User: The target is the bacterial ATP-dependent Clp protease adapter protein ClpS.

Target sequence: MSDNWPEGDGELLTERKTRTRAQKPRRYKVLLHNDHYTTMEFVVMVLVSVFHKSFFEATRIMLRVHRRGVGVAGVYPKEIAETKVEQVQKMAREAQYPLQCTMEPE

Starting minibinder: SLKKKLKALKKQMKKQMKVNGKMIEDLRKAIENGEVESIEEMDKKQGYEVDDDDGDDPDPFTLEELLAMLKRIYKYVKRQYKPEIKALEKAIQ

Folding the sequences together gives this model.
Amino acid sequence: MSDNWPEGDGELLTERKTRTRAQKPRRYKVLLHNDHYTTMEFVVMVLVSVFHKSFFEATRIMLRVHRRGVGVAGVYPKEIAETKVEQVQKMAREAQYPLQCTMEPE
Amino acid sequence: SLKKKLKALKKQMKKQMKVNGKMIEDLRKAIENGEVESIEEMDKKQGYEVDDDDGDDPDPFTLEELLAMLKRIYKYVKRQYKPEIKALEKAIQ
Repeated sequence: MSDNWPEGDGELLTERKTRTRAQKPRRYKVLLHNDHYTTMEFVVMVLVSVFHKSFFEATRIMLRVHRRGVGVAGVYPKEIAETKVEQVQKMAREAQYPLQCTMEPE
Repeated sequence: SLKKKLKALKKQMKKQMKVNGKMIEDLRKAIENGEVESIEEMDKKQGYEVDDDDGDDPDPFTLEELLAMLKRIYKYVKRQYKPEIKALEKAIQ
């Protein structure tokens, strides 16, 4: 006999569905911004390494960043989006690129 | 557990390197066979929709330059797995 709730967040899902139904979990776009110094190759490296994009999708997003000044690298719940931003910032610092990565509500 | 994390990381590396390697080989063959002449055309063959705003801008590099860039990124990604695997193996000892 188990007094525990099902695996995962079953207890949260069961008891908090009414609250989450009224307020959908917010998702955040993670954005990469163009600059004059960060190479296109580095942007693709970030998209593949941090955002797990395929090579072709990463190239497509990189071109959007290059041409439009900004591109969406992915959409995630807030905590995951924050982690992705931190990972990009760390990678950019280590490579000495000024690549800017931000997040905003979807 | 650390052993589960190590197994998962090795599986991830194997899968990612296989997928990326296939994409590089598919691009190489498509260029060689004359099946694509631009990045936009390659995106269409991969099932991606091309945004209208992107269609007017010139490609910043040739398909051959793209292929060379992707091969360098492939090597970079592969090299990033090795320290992570080594660190987990050390932590398990």

All structures and binding changes here are computed predictions, not experimental observations. What happens with p.Pro60Val and p.Tyr74Arg in the binder?

Expert: Computed binding goes down sharply. Originally, loop residue Pro60 rests against target Met40 and Leu63, and Tyr74 in helix 3 meets target Phe55. The variant cannot be placed reliably, so lost hydrophobic packing is only a possible explanation.

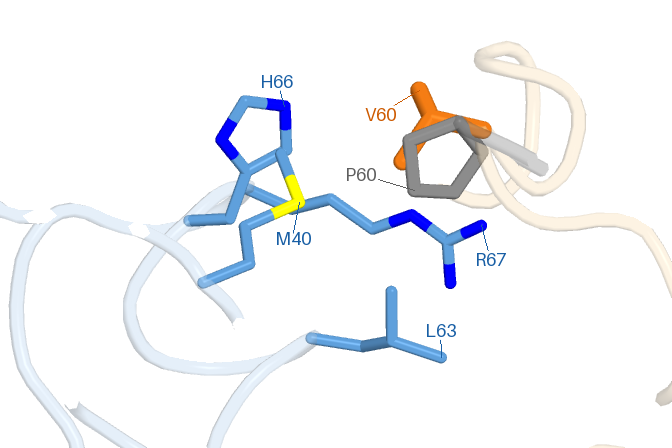
Binder p.Pro60Val, overlaid on the earlier pose (old side chain gray, new orange), with target Met40, Leu63, His66 and Arg67 in blue. These views use one predicted model apiece and draw its polar contacts as dashes; a bond that most other predictions lack is treated as absent in the text.

User: What about p.Asp59Trp and p.Tyr76Asn?

Expert: This variant is predicted to bind more weakly than the start. Loop position 59 trades its salt bridge to target Arg67 for packing against Phe56, Thr59 and Leu63. In helix 3, Asn76 keeps target Met45 but loses Met91. New salt bridges elsewhere apparently do not compensate.

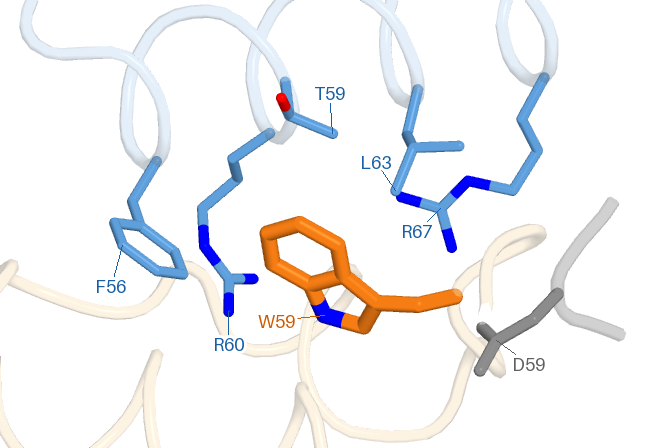
Binder p.Asp59Trp with target Phe56, Thr59, Leu63 and Arg67.

User: And p.Leu27Lys with p.Glu49Met?

Expert: The pair is predicted to be severely damaging, and no dependable pose emerges. Leu27 in helix 1 normally touches target Phe56, while loop residue Glu49 has no consistent partner. A charge may be unwelcome in that nonpolar contact.

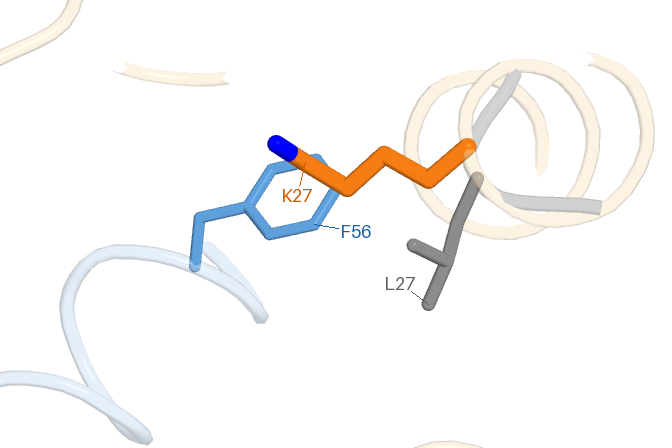
Binder p.Leu27Lys, overlaid on the earlier pose, with target Phe56.

User: How do p.Asn20Gln and p.Val77Ile fare?

Expert: Computed binding is essentially unchanged, so the start remains the best design so far. The longer Gln20 in helix 1 hydrogen-bonds to the target backbone at Lys53 and Phe55, and Ile77 in helix 3 settles against target Val48, without evident benefit.

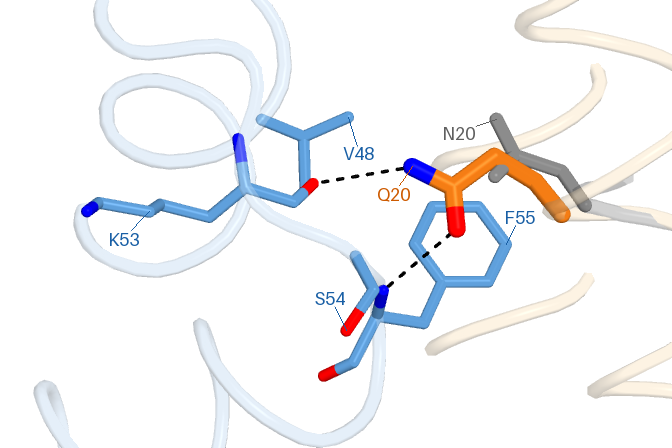
Binder p.Asn20Gln with target Lys53, Ser54 and Phe55.

User: What do p.Pro58Leu and p.Tyr76Gln do?

Expert: The modelled interaction gets weaker. Loop position 58 only grazes target Arg67 either way, while Gln76 keeps target Met45 but loses Met91. Either the missing aromatic ring or a loop loosened by removing proline could be responsible.

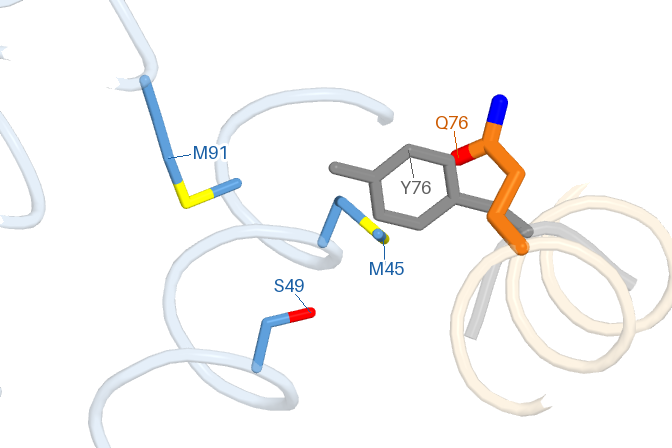
Binder p.Tyr76Gln with target Met45, Ser49 and Met91.

User: What about p.Asp59Gln and p.Met69Tyr?

Expert: Computed binding goes down steeply. Gln59 replaces the salt bridge to target Arg67 with a hydrogen bond to Arg60. Position 69 in helix 3 moves from target Glu41 and Val44 to Thr59. The binder shifts, perhaps to accommodate the ring, and its Pro60 and Phe61 leave target Met40.

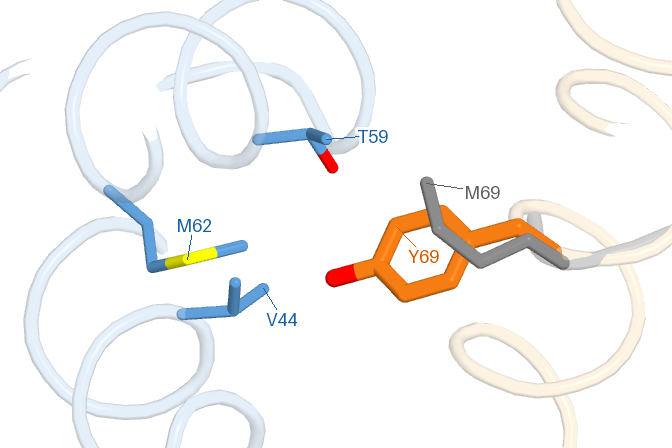
Binder p.Met69Tyr with target Val44, Thr59 and Met62, the old binder overlaid on the new pose.

User: And p.Gln46Arg with p.Asp57Glu?

Expert: They are predicted to be tolerated, without improving on the start. Position 46 in helix 2 still lies against target Phe56, and loop position 57 stays acidic and only brushes target Arg67.

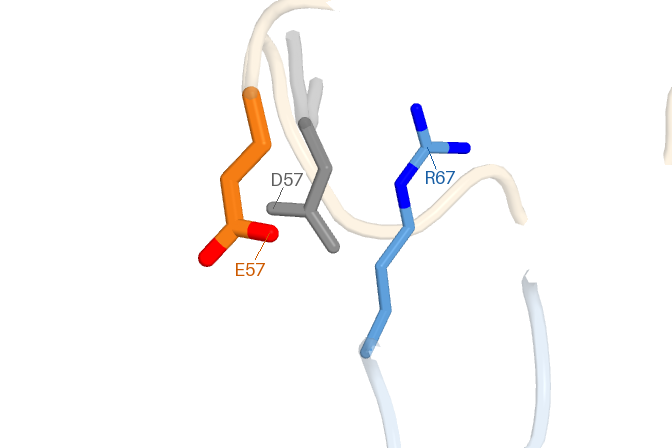
Binder p.Asp57Glu with target Arg67.

User: How about p.Asp43Lys and p.Leu66Lys?

Expert: The variant is predicted to bind more weakly. Lys43 in helix 2 makes fuller contact with target Phe56, but position 66 in helix 3 loses target Thr59. Binder Ile24 and Tyr74 also leave target Phe55, and binder Asp59 loses its salt bridge. Added positive charge may suit this arginine-rich surface poorly.

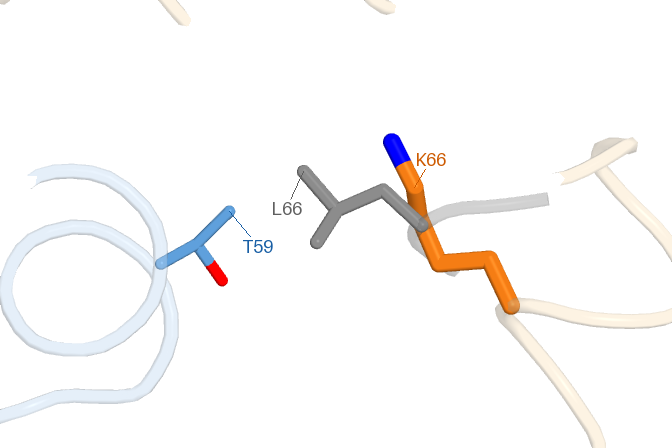
Binder p.Leu66Lys with target Thr59.

User: What happens with p.Lys5Glu and p.Met23Glu?

Expert: Computed binding goes up greatly, making this the best design so far, and both helix 1 mutations carry forward. Where Met23 simply rests against target Ser54 and Phe56, Glu23 adds hydrogen bonds to Ser54 and the backbone of Phe55 and Phe56. Its carboxylate plausibly caps the exposed amides at the start of that target helix. Binder position 5 has no stable contact either way, so Glu23 is the likelier cause.

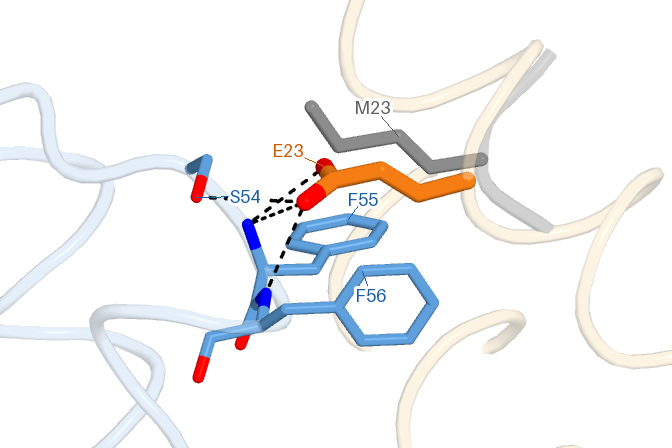
Binder p.Met23Glu with target Ser54, Phe55 and Phe56.

User: On that design, what do p.Ile73Val and p.Tyr76Gly do?

Expert: The modelled interaction stays about level. In helix 3, Val73 loses target Glu41 but retains Val44, Met45 and Phe55, while Gly76 loses target Met91 and hardly reaches Met45. Tyr76 thus looks dispensable here, which cautions against blaming its replacement for the earlier losses.

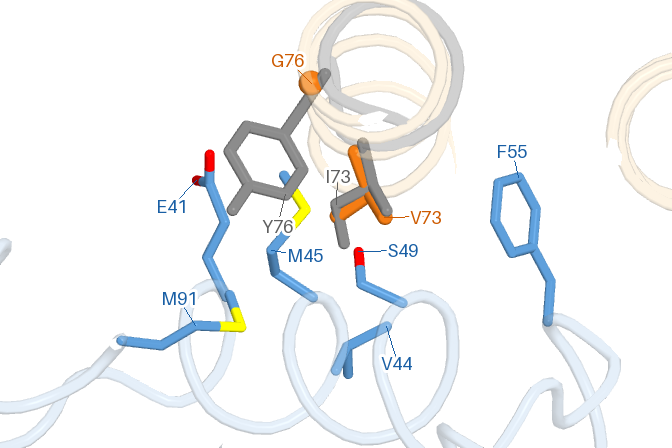
Binder p.Ile73Val and p.Tyr76Gly with target Glu41, Val44, Met45, Phe55 and Met91.

User: And p.Gln12Lys with p.Asp43Glu?

Expert: Computed binding hardly moves. Position 12 in helix 1 largely withdraws from target His52, and Glu43 touches target Arg60 without the salt bridge that Asp43 makes in the best design so far. Neither interaction appears decisive.

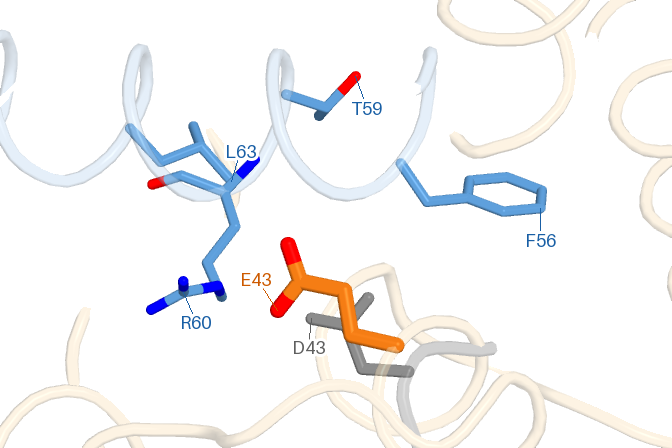
Binder p.Asp43Glu with target Phe56 and Arg60.

User: How do p.Leu27Phe and p.Leu70Ile fare?

Expert: Together they are predicted to be damaging. Position 27 still meets target Phe56, and position 70 in helix 3 still meets target Phe55, so the contacts do not explain the decline.

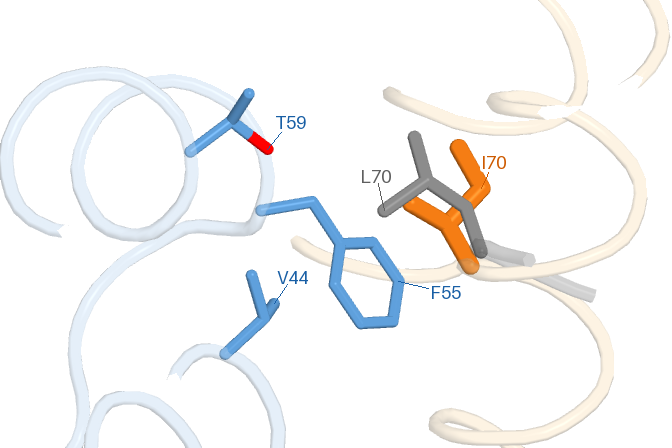
Binder p.Leu70Ile with target Val44, Phe55 and Thr59.

User: What about p.Gln12Lys with p.Gln46Glu?

Expert: These are predicted to be tolerated, with no gain, and are not kept. Lys12 again only skims target His52. Glu46 lies against target Phe56 as glutamine and arginine do, suggesting that this contact depends little on charge.

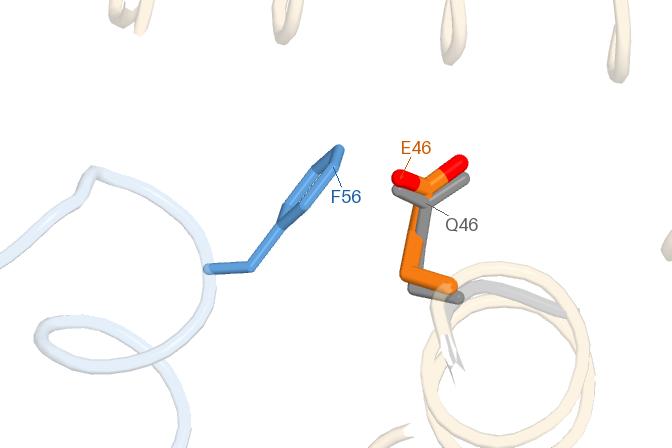
Binder p.Gln46Glu with target Phe56.

User: And p.Leu70Phe with p.Pro83Lys?

Expert: This variant is predicted to bind more tightly and becomes the best design so far. Leu70 reaches only target Phe55, whereas Phe70 spans Phe55 and Phe56. That aromatic packing may outweigh contacts lost at binder Leu27, Tyr76 and Val77. Position 83 has no lasting target contact, though removing proline could help helix 3.

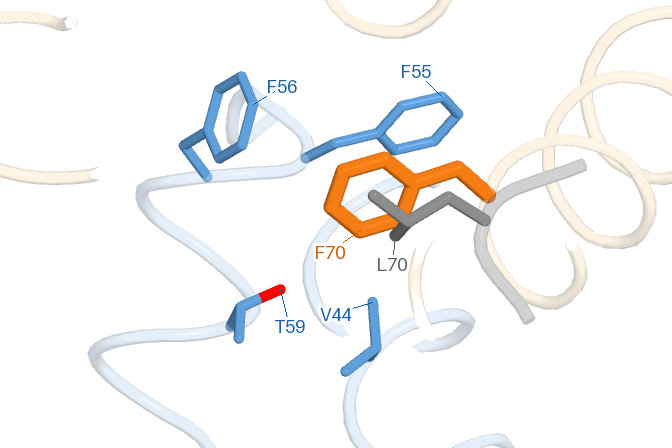
Binder p.Leu70Phe with target Phe55 and Phe56.

User: From there, what do p.Asp57Glu and p.Phe61Tyr do?

Expert: Computed binding stays about the same, and neither is kept. In the loop, Glu57 preserves the salt bridge that Asp57 now makes with target Arg67, but loses the backbone hydrogen bond. Tyr61 meets target Met40 just as phenylalanine does.

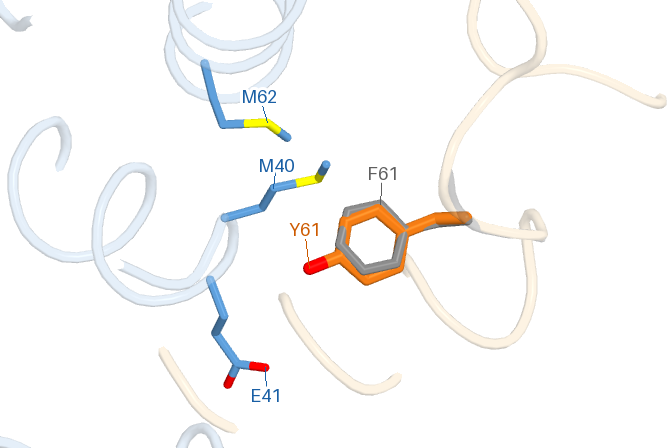
Binder p.Phe61Tyr with target Met40, Glu41 and Met62, the old binder overlaid on the new pose.

User: What happens with p.Asp43Leu and p.Asp51Trp?

Expert: The modelled interaction gets stronger, and both are kept. Leu43 adds target Phe56 to its contact with Arg60. Loop position 51 gives up salt bridges to target Arg64 and Arg68 to lie against Arg60 and Arg64, plausibly because tryptophan's broad ring suits arginine side chains. Binder Asp53 and Asp54 take over pairing with target Arg64.

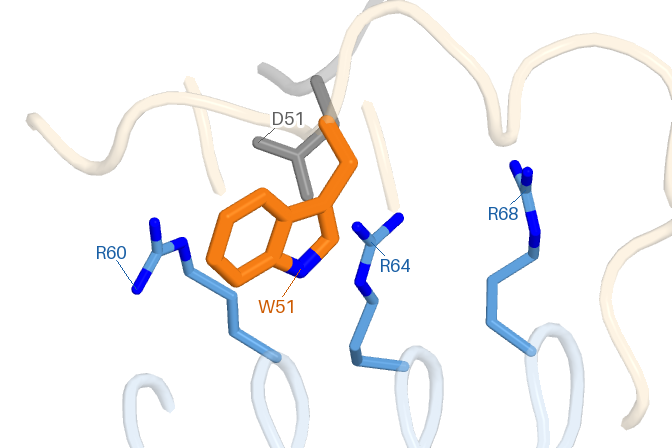
Binder p.Asp51Trp with target Arg60, Arg64 and Arg68.

User: Which design is best overall, and what does this target want?

Expert: The best combines p.Lys5Glu, p.Met23Glu, p.Asp43Leu, p.Asp51Trp, p.Leu70Phe and p.Pro83Lys, and is predicted to bind far more tightly than the start.

Its sequence: SLKKELKALKKQMKKQMKVNGKEIEDLRKAIENGEVESIEEMLKKQGYEVWDDDGDDPDPFTLEELLAMFKRIYKYVKRQYKKEIKALEKAIQ

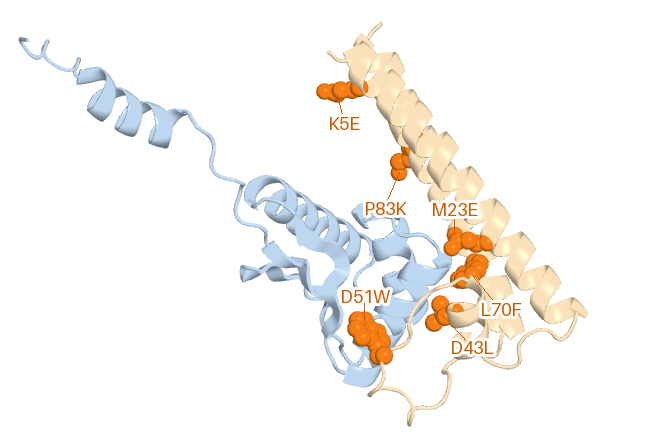
The final complex, with the target pale blue, the binder pale orange and side chains differing from the start as orange spheres.

The predictions favor surrounding target Phe55 and Phe56 with hydrophobic and aromatic side chains, including binder Ile24, Leu43, Tyr48, Phe70, Ile73 and Tyr74, with glutamate at binder position 23 accepting hydrogen bonds from their backbone. They also favor an acidic binder loop, with Asp53, Asp54 and Asp59 facing target Arg64, Arg67 and Arg68. Within that loop, Trp51 lies against target Arg60 and Arg64, while Pro60 and an aromatic residue at 61 cover target Met40.

The predictions disfavor positive charge at binder positions 27, 66 and 74, tyrosine at 69, and replacing Asp59 or Pro60. Because every variant carries paired mutations, these individual preferences remain inferences.